How does a small protein hold on to a surface that is both greasy and charged? The target here, a GGDEF domain-containing protein from Photobacterium, offers strands bearing valines and aromatic rings, with lysines and arginines close by. Covering nonpolar surface is generally favorable, but stripping water from a charge is costly, and a binder has to manage both.

The target sequence is: MKKKWLKQRDFNLLIIDIDHFKKINDSYGHEVGDDVIRHVAQRINNSIRAKDVAVRWGGEEFIITFADMTSSQLHIKAKQICHSIASAPILNLSITVSIGGISATDIDFNDAYKAADKALYVSKNHGRNQYTIAEKPKK

Our starting point is a 78-residue minibinder: SGRPVVILDDFPEKTPEHERYEMMAGGDFLNEVFDYLEENPNATDDEIVDEIIKIAEEVADEYRKKYGPLKLSFFEAN

Computed backbone of the complex, before any changes:
């Protein structure tokens, strides 16, 4: 298992985080929060292909990996997901997500994840409801 | 059919250590899926979905044996 984490490959990865999720739980309770997560997951799922893989992570975060995708296509996909979530209410709530991503060659998973997570932080600091795609990090 | 897998997990209250184990399991899962796709470029969408589910269950089982209860749930999009 550790050897696979060190394997270098091409990664197209997004980390998606539901904006202000704590406020949703605080205002409407855990049951509504869980239903928001399920609806966000459904909209993500409707935006990806069979060979694209989505994993729920850390409560209100999602990770998606995309096979056979260019950097330009990853930008388009991230924008589409942001818009899909924002464009229609979920449980009559105006829900948005922030996205961080990376499109890089010859990178291991840990470095790809760290770069995408840093990009996610940029999206949140720039006002949320947006995406940021990082370049391949320097070793 | 060729539906993507979205993993939705109902996590209990977590420590930072527990969250780290879940991230490690997610990473192992993704690496196994990439290996499968590289080795099987002509797999059908149905074969891919079935294998993704199988890999997820295997990774979750391995982590539960080492680190105690971990929840890693999957569902298919409709």
């Amino acid at each position: 298992m550790k050897k696979k984490w060190l394997k270098q490959r091409d990664f197209n990865l997004l980390i998606i985080d539901i904006d202000h999720f704590k406020k949703i739980n605080d205002s409407y309770g855990h049951e509504v929060g869980d239903d928001v997560i399920r609806h966000v997951a459904q909209r993500i799922n409707n935006s990806i292909r069979a060979k694209d893989v989505a994993v729920r992570w850390g409560g209100e975060e999602f990770i998606i990996t995309f096979a056979d995708m260019t950097s330009s296509q990853l930008h388009i996909k991230a924008k589409q997901i942001c818009h899909s979530i924002a464009s229609a209410p979920i449980l009559n709530l105006s829900i948005t997500v922030s996205i961080g991503g990376i499109s890089a060659t010859d990178i291991d998973f840990n470095d790809a994840y760290k770069a995408a997570d840093k990009a996610l932080y940029v999206s949140k600091n720039h006002g949320r409801n947006q995406y940021t795609i990082a370049e391949k990090p320097k070793k | 059919s060729g539906r993507p897998v979205v993993i939705l997990d109902d996590f209990p209250e977590k420590t930072p250590e527990h969250e780290r184990y879940e991230m490690m399991a997610g990473g192992d899962f993704l690496n196994e899926v990439f290996d499968y796709l590289e080795e099987n470029p002509n797999a059908t969408d149905d074969e891919i979905v079935d294998e993704i589910i199988k890999i997820a269950e295997e990774v979750a089982d391995e982590y539960r044996k080492k680190y105690g209860p971990l929840k890693l749930s999957f569902f298919e999009a409709n």

All structures and binding effects here are inferred by computation, not observed in experiments. Each candidate is made from the best design so far, the incumbent, and compared with it.

If we make E76→A, do we lose predicted affinity? E76, on the binder's second strand, only grazes the target's N45. No, predicted affinity is kept. Alanine makes no lasting contact, and the glutamate was probably contributing little. With nothing gained, the starting design remains the incumbent.

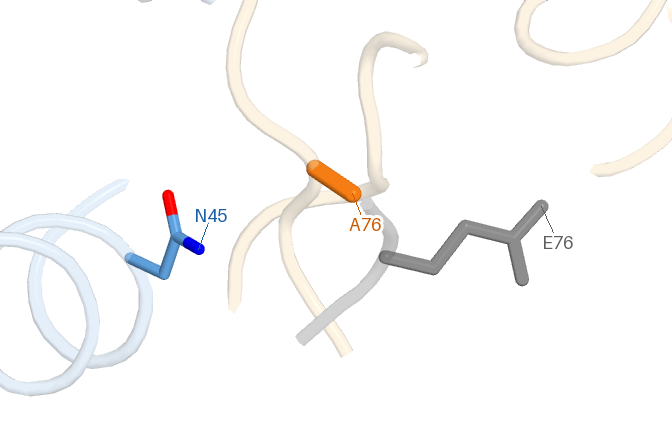
E76→A beside target N45, with the old side chain in gray, the new one in orange and target residues in blue. Here and below, any dashes link polar atoms that lie close in one sampled model; a bond that most other predictions lack is treated as absent in the text.

Which is predicted to bind more tightly, the incumbent or an L30→W variant? L30 sits on the binder's first helix, against the target's V53, V55, T65 and F109. Neither; they look equivalent in the predictions. Tryptophan keeps those partners, reaches target W57 and I63, and hydrogen-bonds to T65, while binder V33 loses touch with V53. There seems to be room for a large ring but no reward for it, so leucine stays.

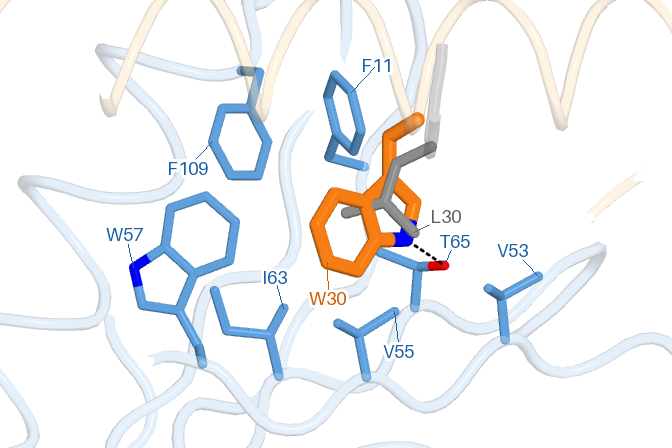
L30→W among target V53, V55, W57, I63, T65 and F109.

What's the likely effect of L30→I, which puts an isomer of that leucine against the same target patch? A predicted gain in binding, and this candidate becomes the incumbent. Isoleucine itself touches less, keeping only target T65 and F109. Elsewhere, binder V6 and L8 meet target F62, and the backbone of binder P4 bonds to target N45, which binder A77 leaves. Branching nearer the backbone may let the binder settle differently, to the benefit of its first strand.

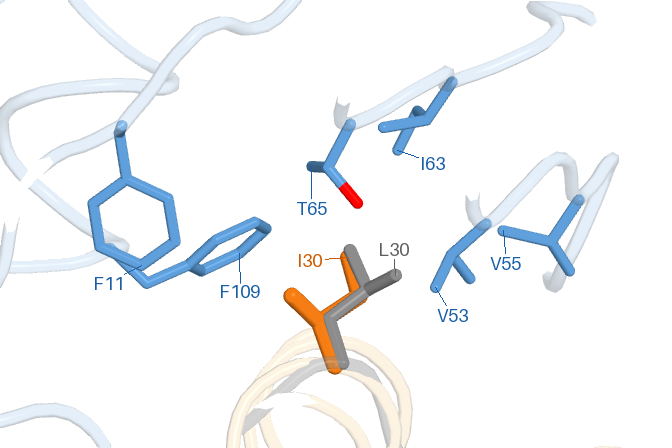
L30→I with target V53, V55, T65 and F109.

Good or bad for predicted binding: D9→L together with F75→M? On the binder's first strand, D9 pairs backbones with target R56, rests on W57 and hydrogen-bonds to the backbone of G58. On its second, F75 makes a backbone hydrogen bond to target N45. Good, by prediction, and both mutations are carried forward. Leucine keeps the pairing and lies against target V55, while methionine keeps its bond and reaches target R38 and A41. Better nonpolar coverage is a plausible reason, though neither mutation can be credited alone.

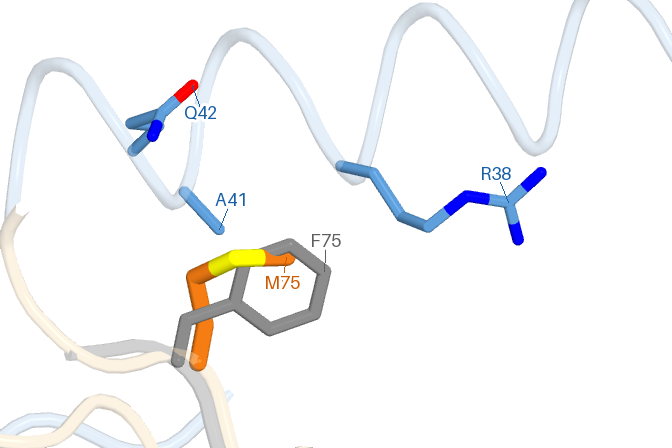
F75→M beside target R38, A41 and Q42.

Would D35→K tighten or loosen the modelled grip on the target? This aspartate on the binder's first helix forms salt bridges with target K4, K7 and R9. Neither, the predictions suggest, so D35 stays. Lysine gives up the bridges and merely brushes R9. Exposed ion pairs often bring little net benefit because water competes for both partners, which may be why the reversal is tolerated.

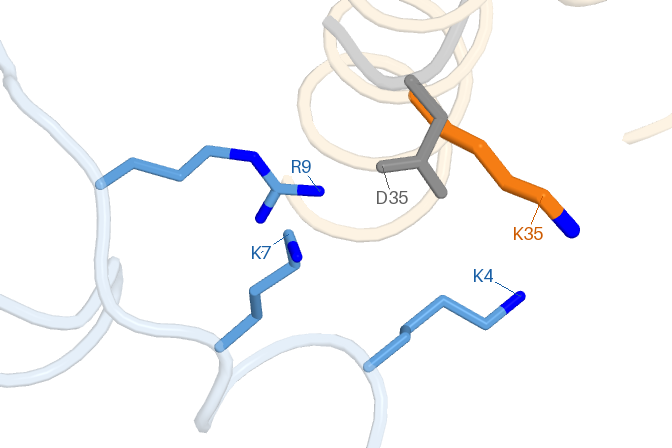
D35→K with target K4, K7 and R9.

How would binding be expected to shift if the binder took on E62→R? E62, on its second helix, has only glancing contact with target K2. Predicted binding would probably not shift. Arginine finds no stable partner, suggesting that this position is too peripheral for its charge to matter much. The incumbent stands.

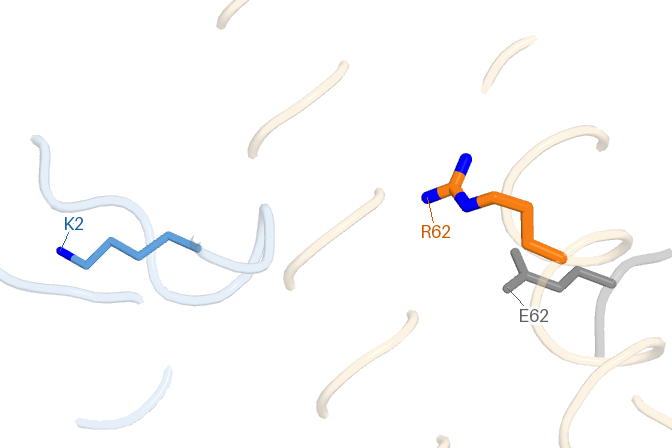
E62→R near target K2.

If we make P4→Y and D10→Q in the binder's first strand, should we expect to lose affinity? P4 lies against target I48 and R49, its backbone bonded to N45, while binder D10 has no regular partner. Yes, predicted affinity falls, and both mutations are dropped. Tyrosine touches target N45 and I48 but loses R49 and the hydrogen bond, and glutamine hardly reaches target R56. Binder M75 also loses its bond to N45. Disruption around that asparagine may be the cost, but the two mutations are not separated.

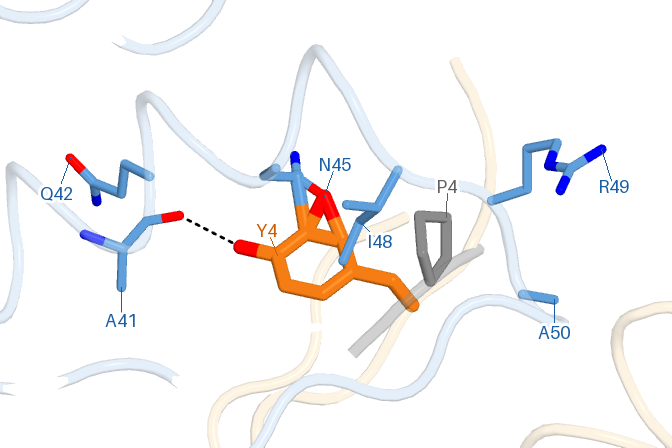
P4→Y with target N45, I48 and R49.

Compare the incumbent with a variant carrying V5→Y and D28→Y: which is expected to bind more tightly? The binder's V5, on the first strand, skims target N45 and A54, and its D28, on the first helix, leans on target W5. The incumbent has the tighter modelled hold, and it stays. Y5 makes a backbone hydrogen bond to N45, while Y28 trades W5 for target M1 and K4. Binder M23, I30 and F34 lose contact with target W57, V55 and V53, respectively, so the added bulk may unsettle the helix.

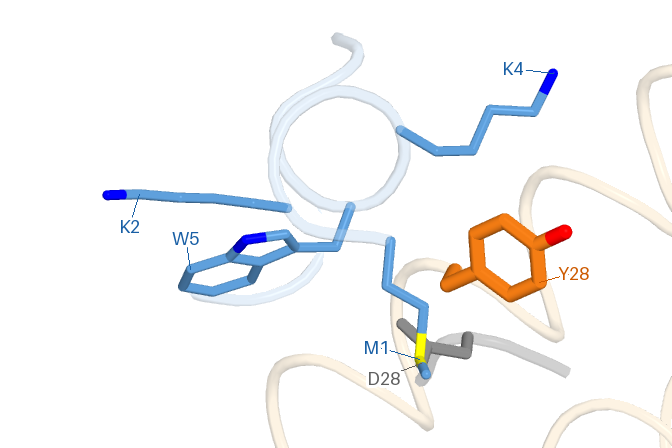
D28→Y with target M1, K2, K4 and W5.

What's the likely effect of I30→V plus F34→D? On the binder's first helix, I30 touches target V55, T65 and F109, and F34 covers target R9, V53 and T65. A predicted loss in binding, so neither is kept. Valine lets go of V55, and aspartate retains only R9, now through a salt bridge. Meanwhile binder N31, D35 and E38 all lose their polar links to that arginine. The pair appears to sacrifice nonpolar coverage for a charge that competes with its neighbors.

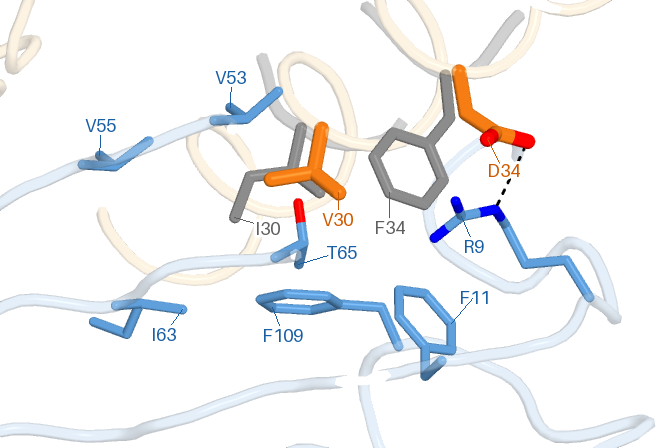
I30→V and F34→D with target R9, V53, V55, T65 and F109.

Good or bad for computed binding: V33→A, which trims a first-helix side chain resting on target V53? Neither good nor bad, by prediction. Alanine still reaches V53, which may explain why the extra carbons are dispensable. The incumbent keeps its valine.

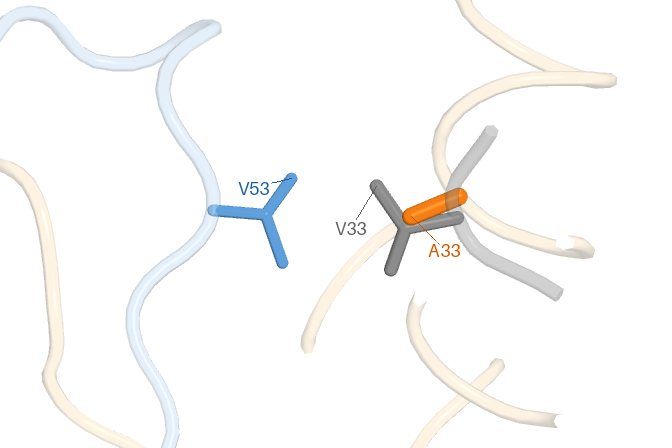
V33→A beside target V53.

Would E32→F with E38→F tighten or loosen the predicted grip? Both lie on the binder's first helix, where E32 rests against target K4 and E38 forms a salt bridge with target R9. The modelled grip loosens, and the candidate is set aside. F32 lies along target K2 and K4, F38 finds no steady partner, and binder D28 loses target W5. Large nonpolar rings may be a poor match for this charged rim, although the pair does not tell us which one is responsible.

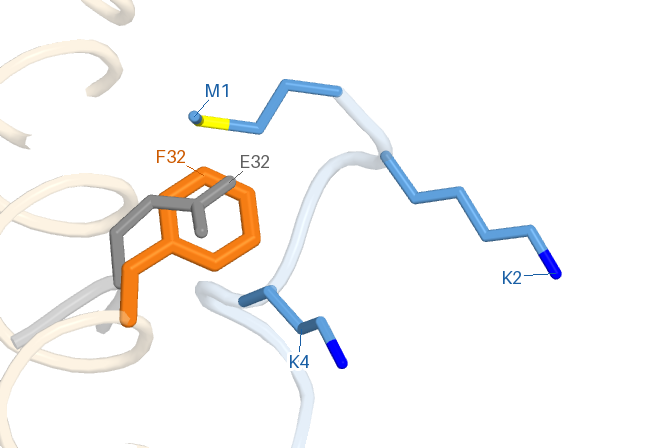
E32→F with target M1, K2 and K4.

How would modelled binding shift with P4→R? The binder's proline touches target I48 and R49 and bonds through its backbone to N45. Binding is predicted to strengthen, giving us a new incumbent. Arginine lies against target N45 and I48 and hydrogen-bonds to N46 and the backbone of N45. Its flexible stem and polar tip seem well suited to the end of this target helix, where oxygen atoms are available to accept hydrogen bonds.

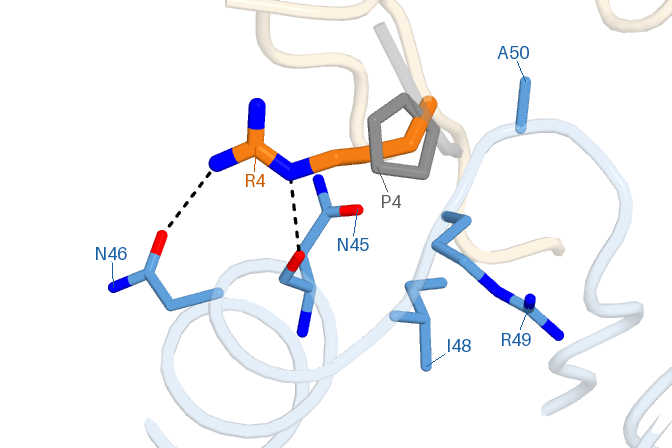
P4→R with target N45, N46, I48 and R49.

If we make E76→L, where the binder's second strand just brushes target N45, do we lose predicted affinity? Yes, computed affinity falls, so E76 stays. Leucine makes the same marginal contact. Among several more distant shifts, binder M23 leaves target F109 and binder M24 leaves target W5. Since alanine is tolerated here, losing the charge is an unlikely cause, and the local contacts do not explain the result.

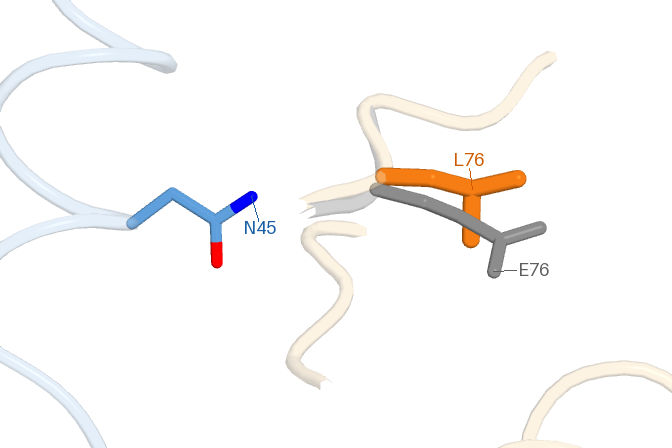
E76→L beside target N45.

Which has the tighter predicted binding, the incumbent or an I48→V variant? The binder's own I48, on its second helix, sits against A50 and K51 in a target loop. Neither; the predictions put them about level, and isoleucine stays. Valine holds both partners, so a slightly smaller branched side chain apparently does the same job.

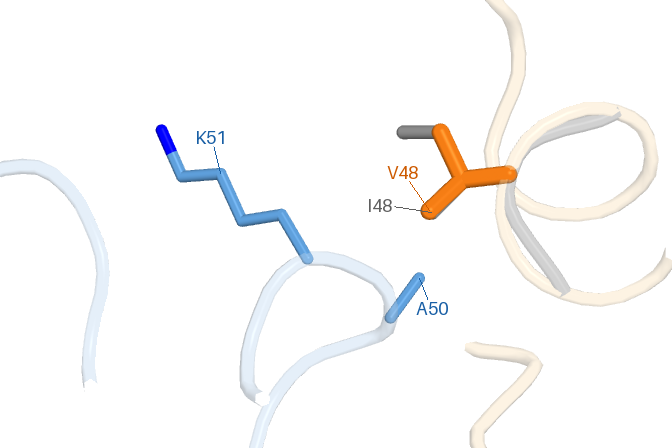
Binder I48→V with target A50 and K51.

What's the likely effect of L8→F combined with F29→I? L8, on the binder's first strand, touches target R56, and F29, on its first helix, covers target V53 and V55. A computed gain in binding, and both mutations join the incumbent. F8 keeps R56 and extends to target A41, whereas I29 has no lasting target contact. Among other shifts, binder E22 bonds to the backbone of target G58, and binder M23 moves from target F109 to W57. Moving bulk from helix to strand may improve the overall fit, but the credit belongs to the pair.

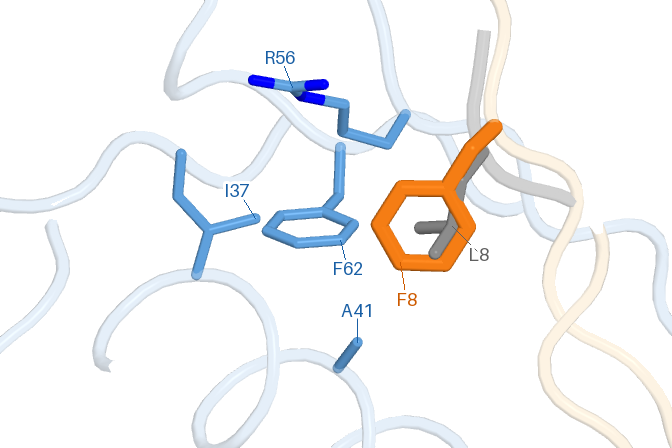
L8→F among target I37, A41, R56 and F62.

Good or bad for modelled binding: I7→L with L9→R? Both first-strand residues rest on target V55. The backbone of I7 pairs with target A54 and R56, and that of L9 with R56. Bad, and by a large predicted margin, so the incumbent stands. L7 preserves its contacts, but the new arginine, though still on V55, loses its backbone pairing. Binder E22, D28 and N31 also lose hydrogen bonds to the target. A charge forced against nonpolar surface could be disturbing the strand, though neither mutation is tested alone.

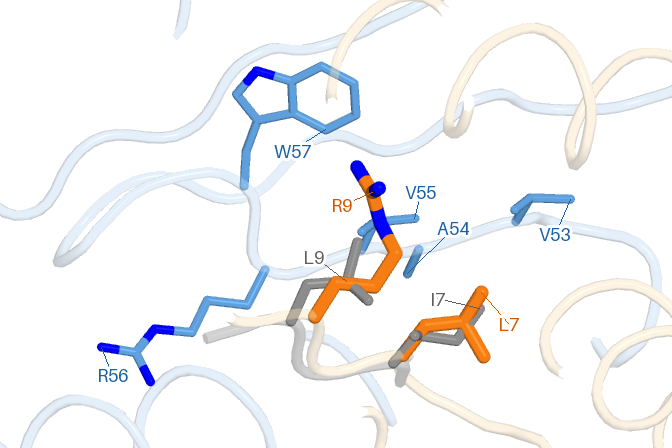
I7→L and L9→R along target V53, A54, V55, R56 and W57.

Would E38→K tighten or loosen the computed grip? In the incumbent, this first-helix glutamate forms salt bridges with target K7 and R9. Neither, most likely, so E38 is retained. Lysine makes no steady contact, yet predicted binding holds. As at binder position 35, these salt bridges seem to be worth less than they look.

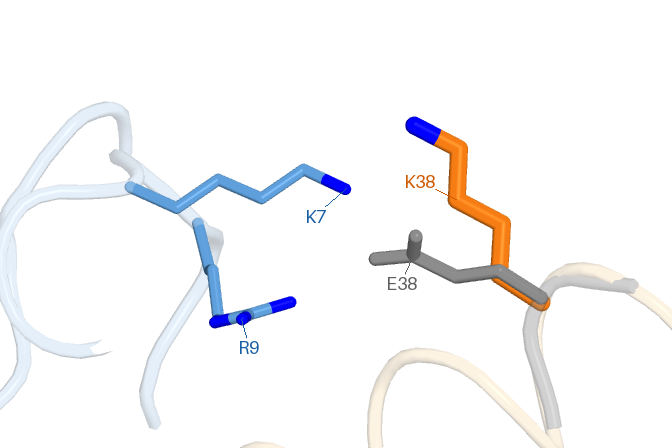
E38→K near target K7 and R9.

How would predicted binding shift if the binder took on V6→L? This first-strand valine nestles against target N45, A54 and F62. Binding is not expected to shift. Leucine keeps A54 and F62 and exchanges N45 for target A41 and I44, apparently an even trade, so valine stays.

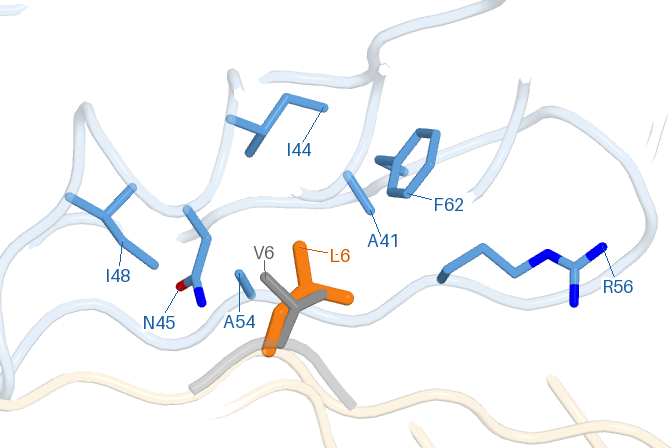
V6→L among target A41, I44, N45, A54 and F62.

The best design overall is therefore the candidate that adds L8→F and F29→I to the earlier L30→I, D9→L, F75→M and P4→R. It ranks far above the start, and its interface is predicted with confidence.

Its sequence is: SGRRVVIFLDFPEKTPEHERYEMMAGGDIINEVFDYLEENPNATDDEIVDEIIKIAEEVADEYRKKYGPLKLSFMEAN

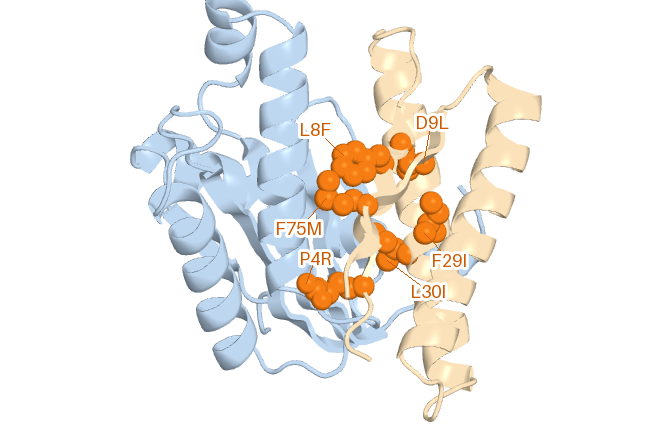
The whole final complex, with the target in pale blue, the binder in pale orange and side chains that differ from the start as orange spheres.

So what does this target want? The predictions favor a binder strand that pairs, through positions 7 and 9, with the backbone of target A54 and R56. Its side chains are best kept nonpolar: valine or leucine at 6 toward target F62, isoleucine at 7 and leucine at 9 over target V55, and phenylalanine at 8 reaching target A41. At binder position 4 they favor arginine, which can hydrogen-bond to target N45 and N46. Methionine at 75 covers the same target helix, though it, L9, F8 and I29 are supported only as members of pairs.

On the binder's first helix, the predictions favor isoleucine at 30 over leucine or tryptophan, facing target T65 and F109. The best design also keeps an aromatic ring at 34 and a methionine at 23, the latter among target W5, W57 and Y113. Polar residues face the target's basic rim, where reversing the charge at binder position 35 or 38 alone makes little predicted difference.

What the predictions disfavor most is the pair of mutations that puts arginine at binder position 9 and breaks its backbone pairing. They also count against leucine at 76, against shrinking 30 while making 34 acidic, and against the pairs that place aromatic rings at 4, at 5 and 28, or at 32 and 38. Broadly, they favor an intact strand pairing, well-fitted nonpolar side chains in the center and polar ones at the edges.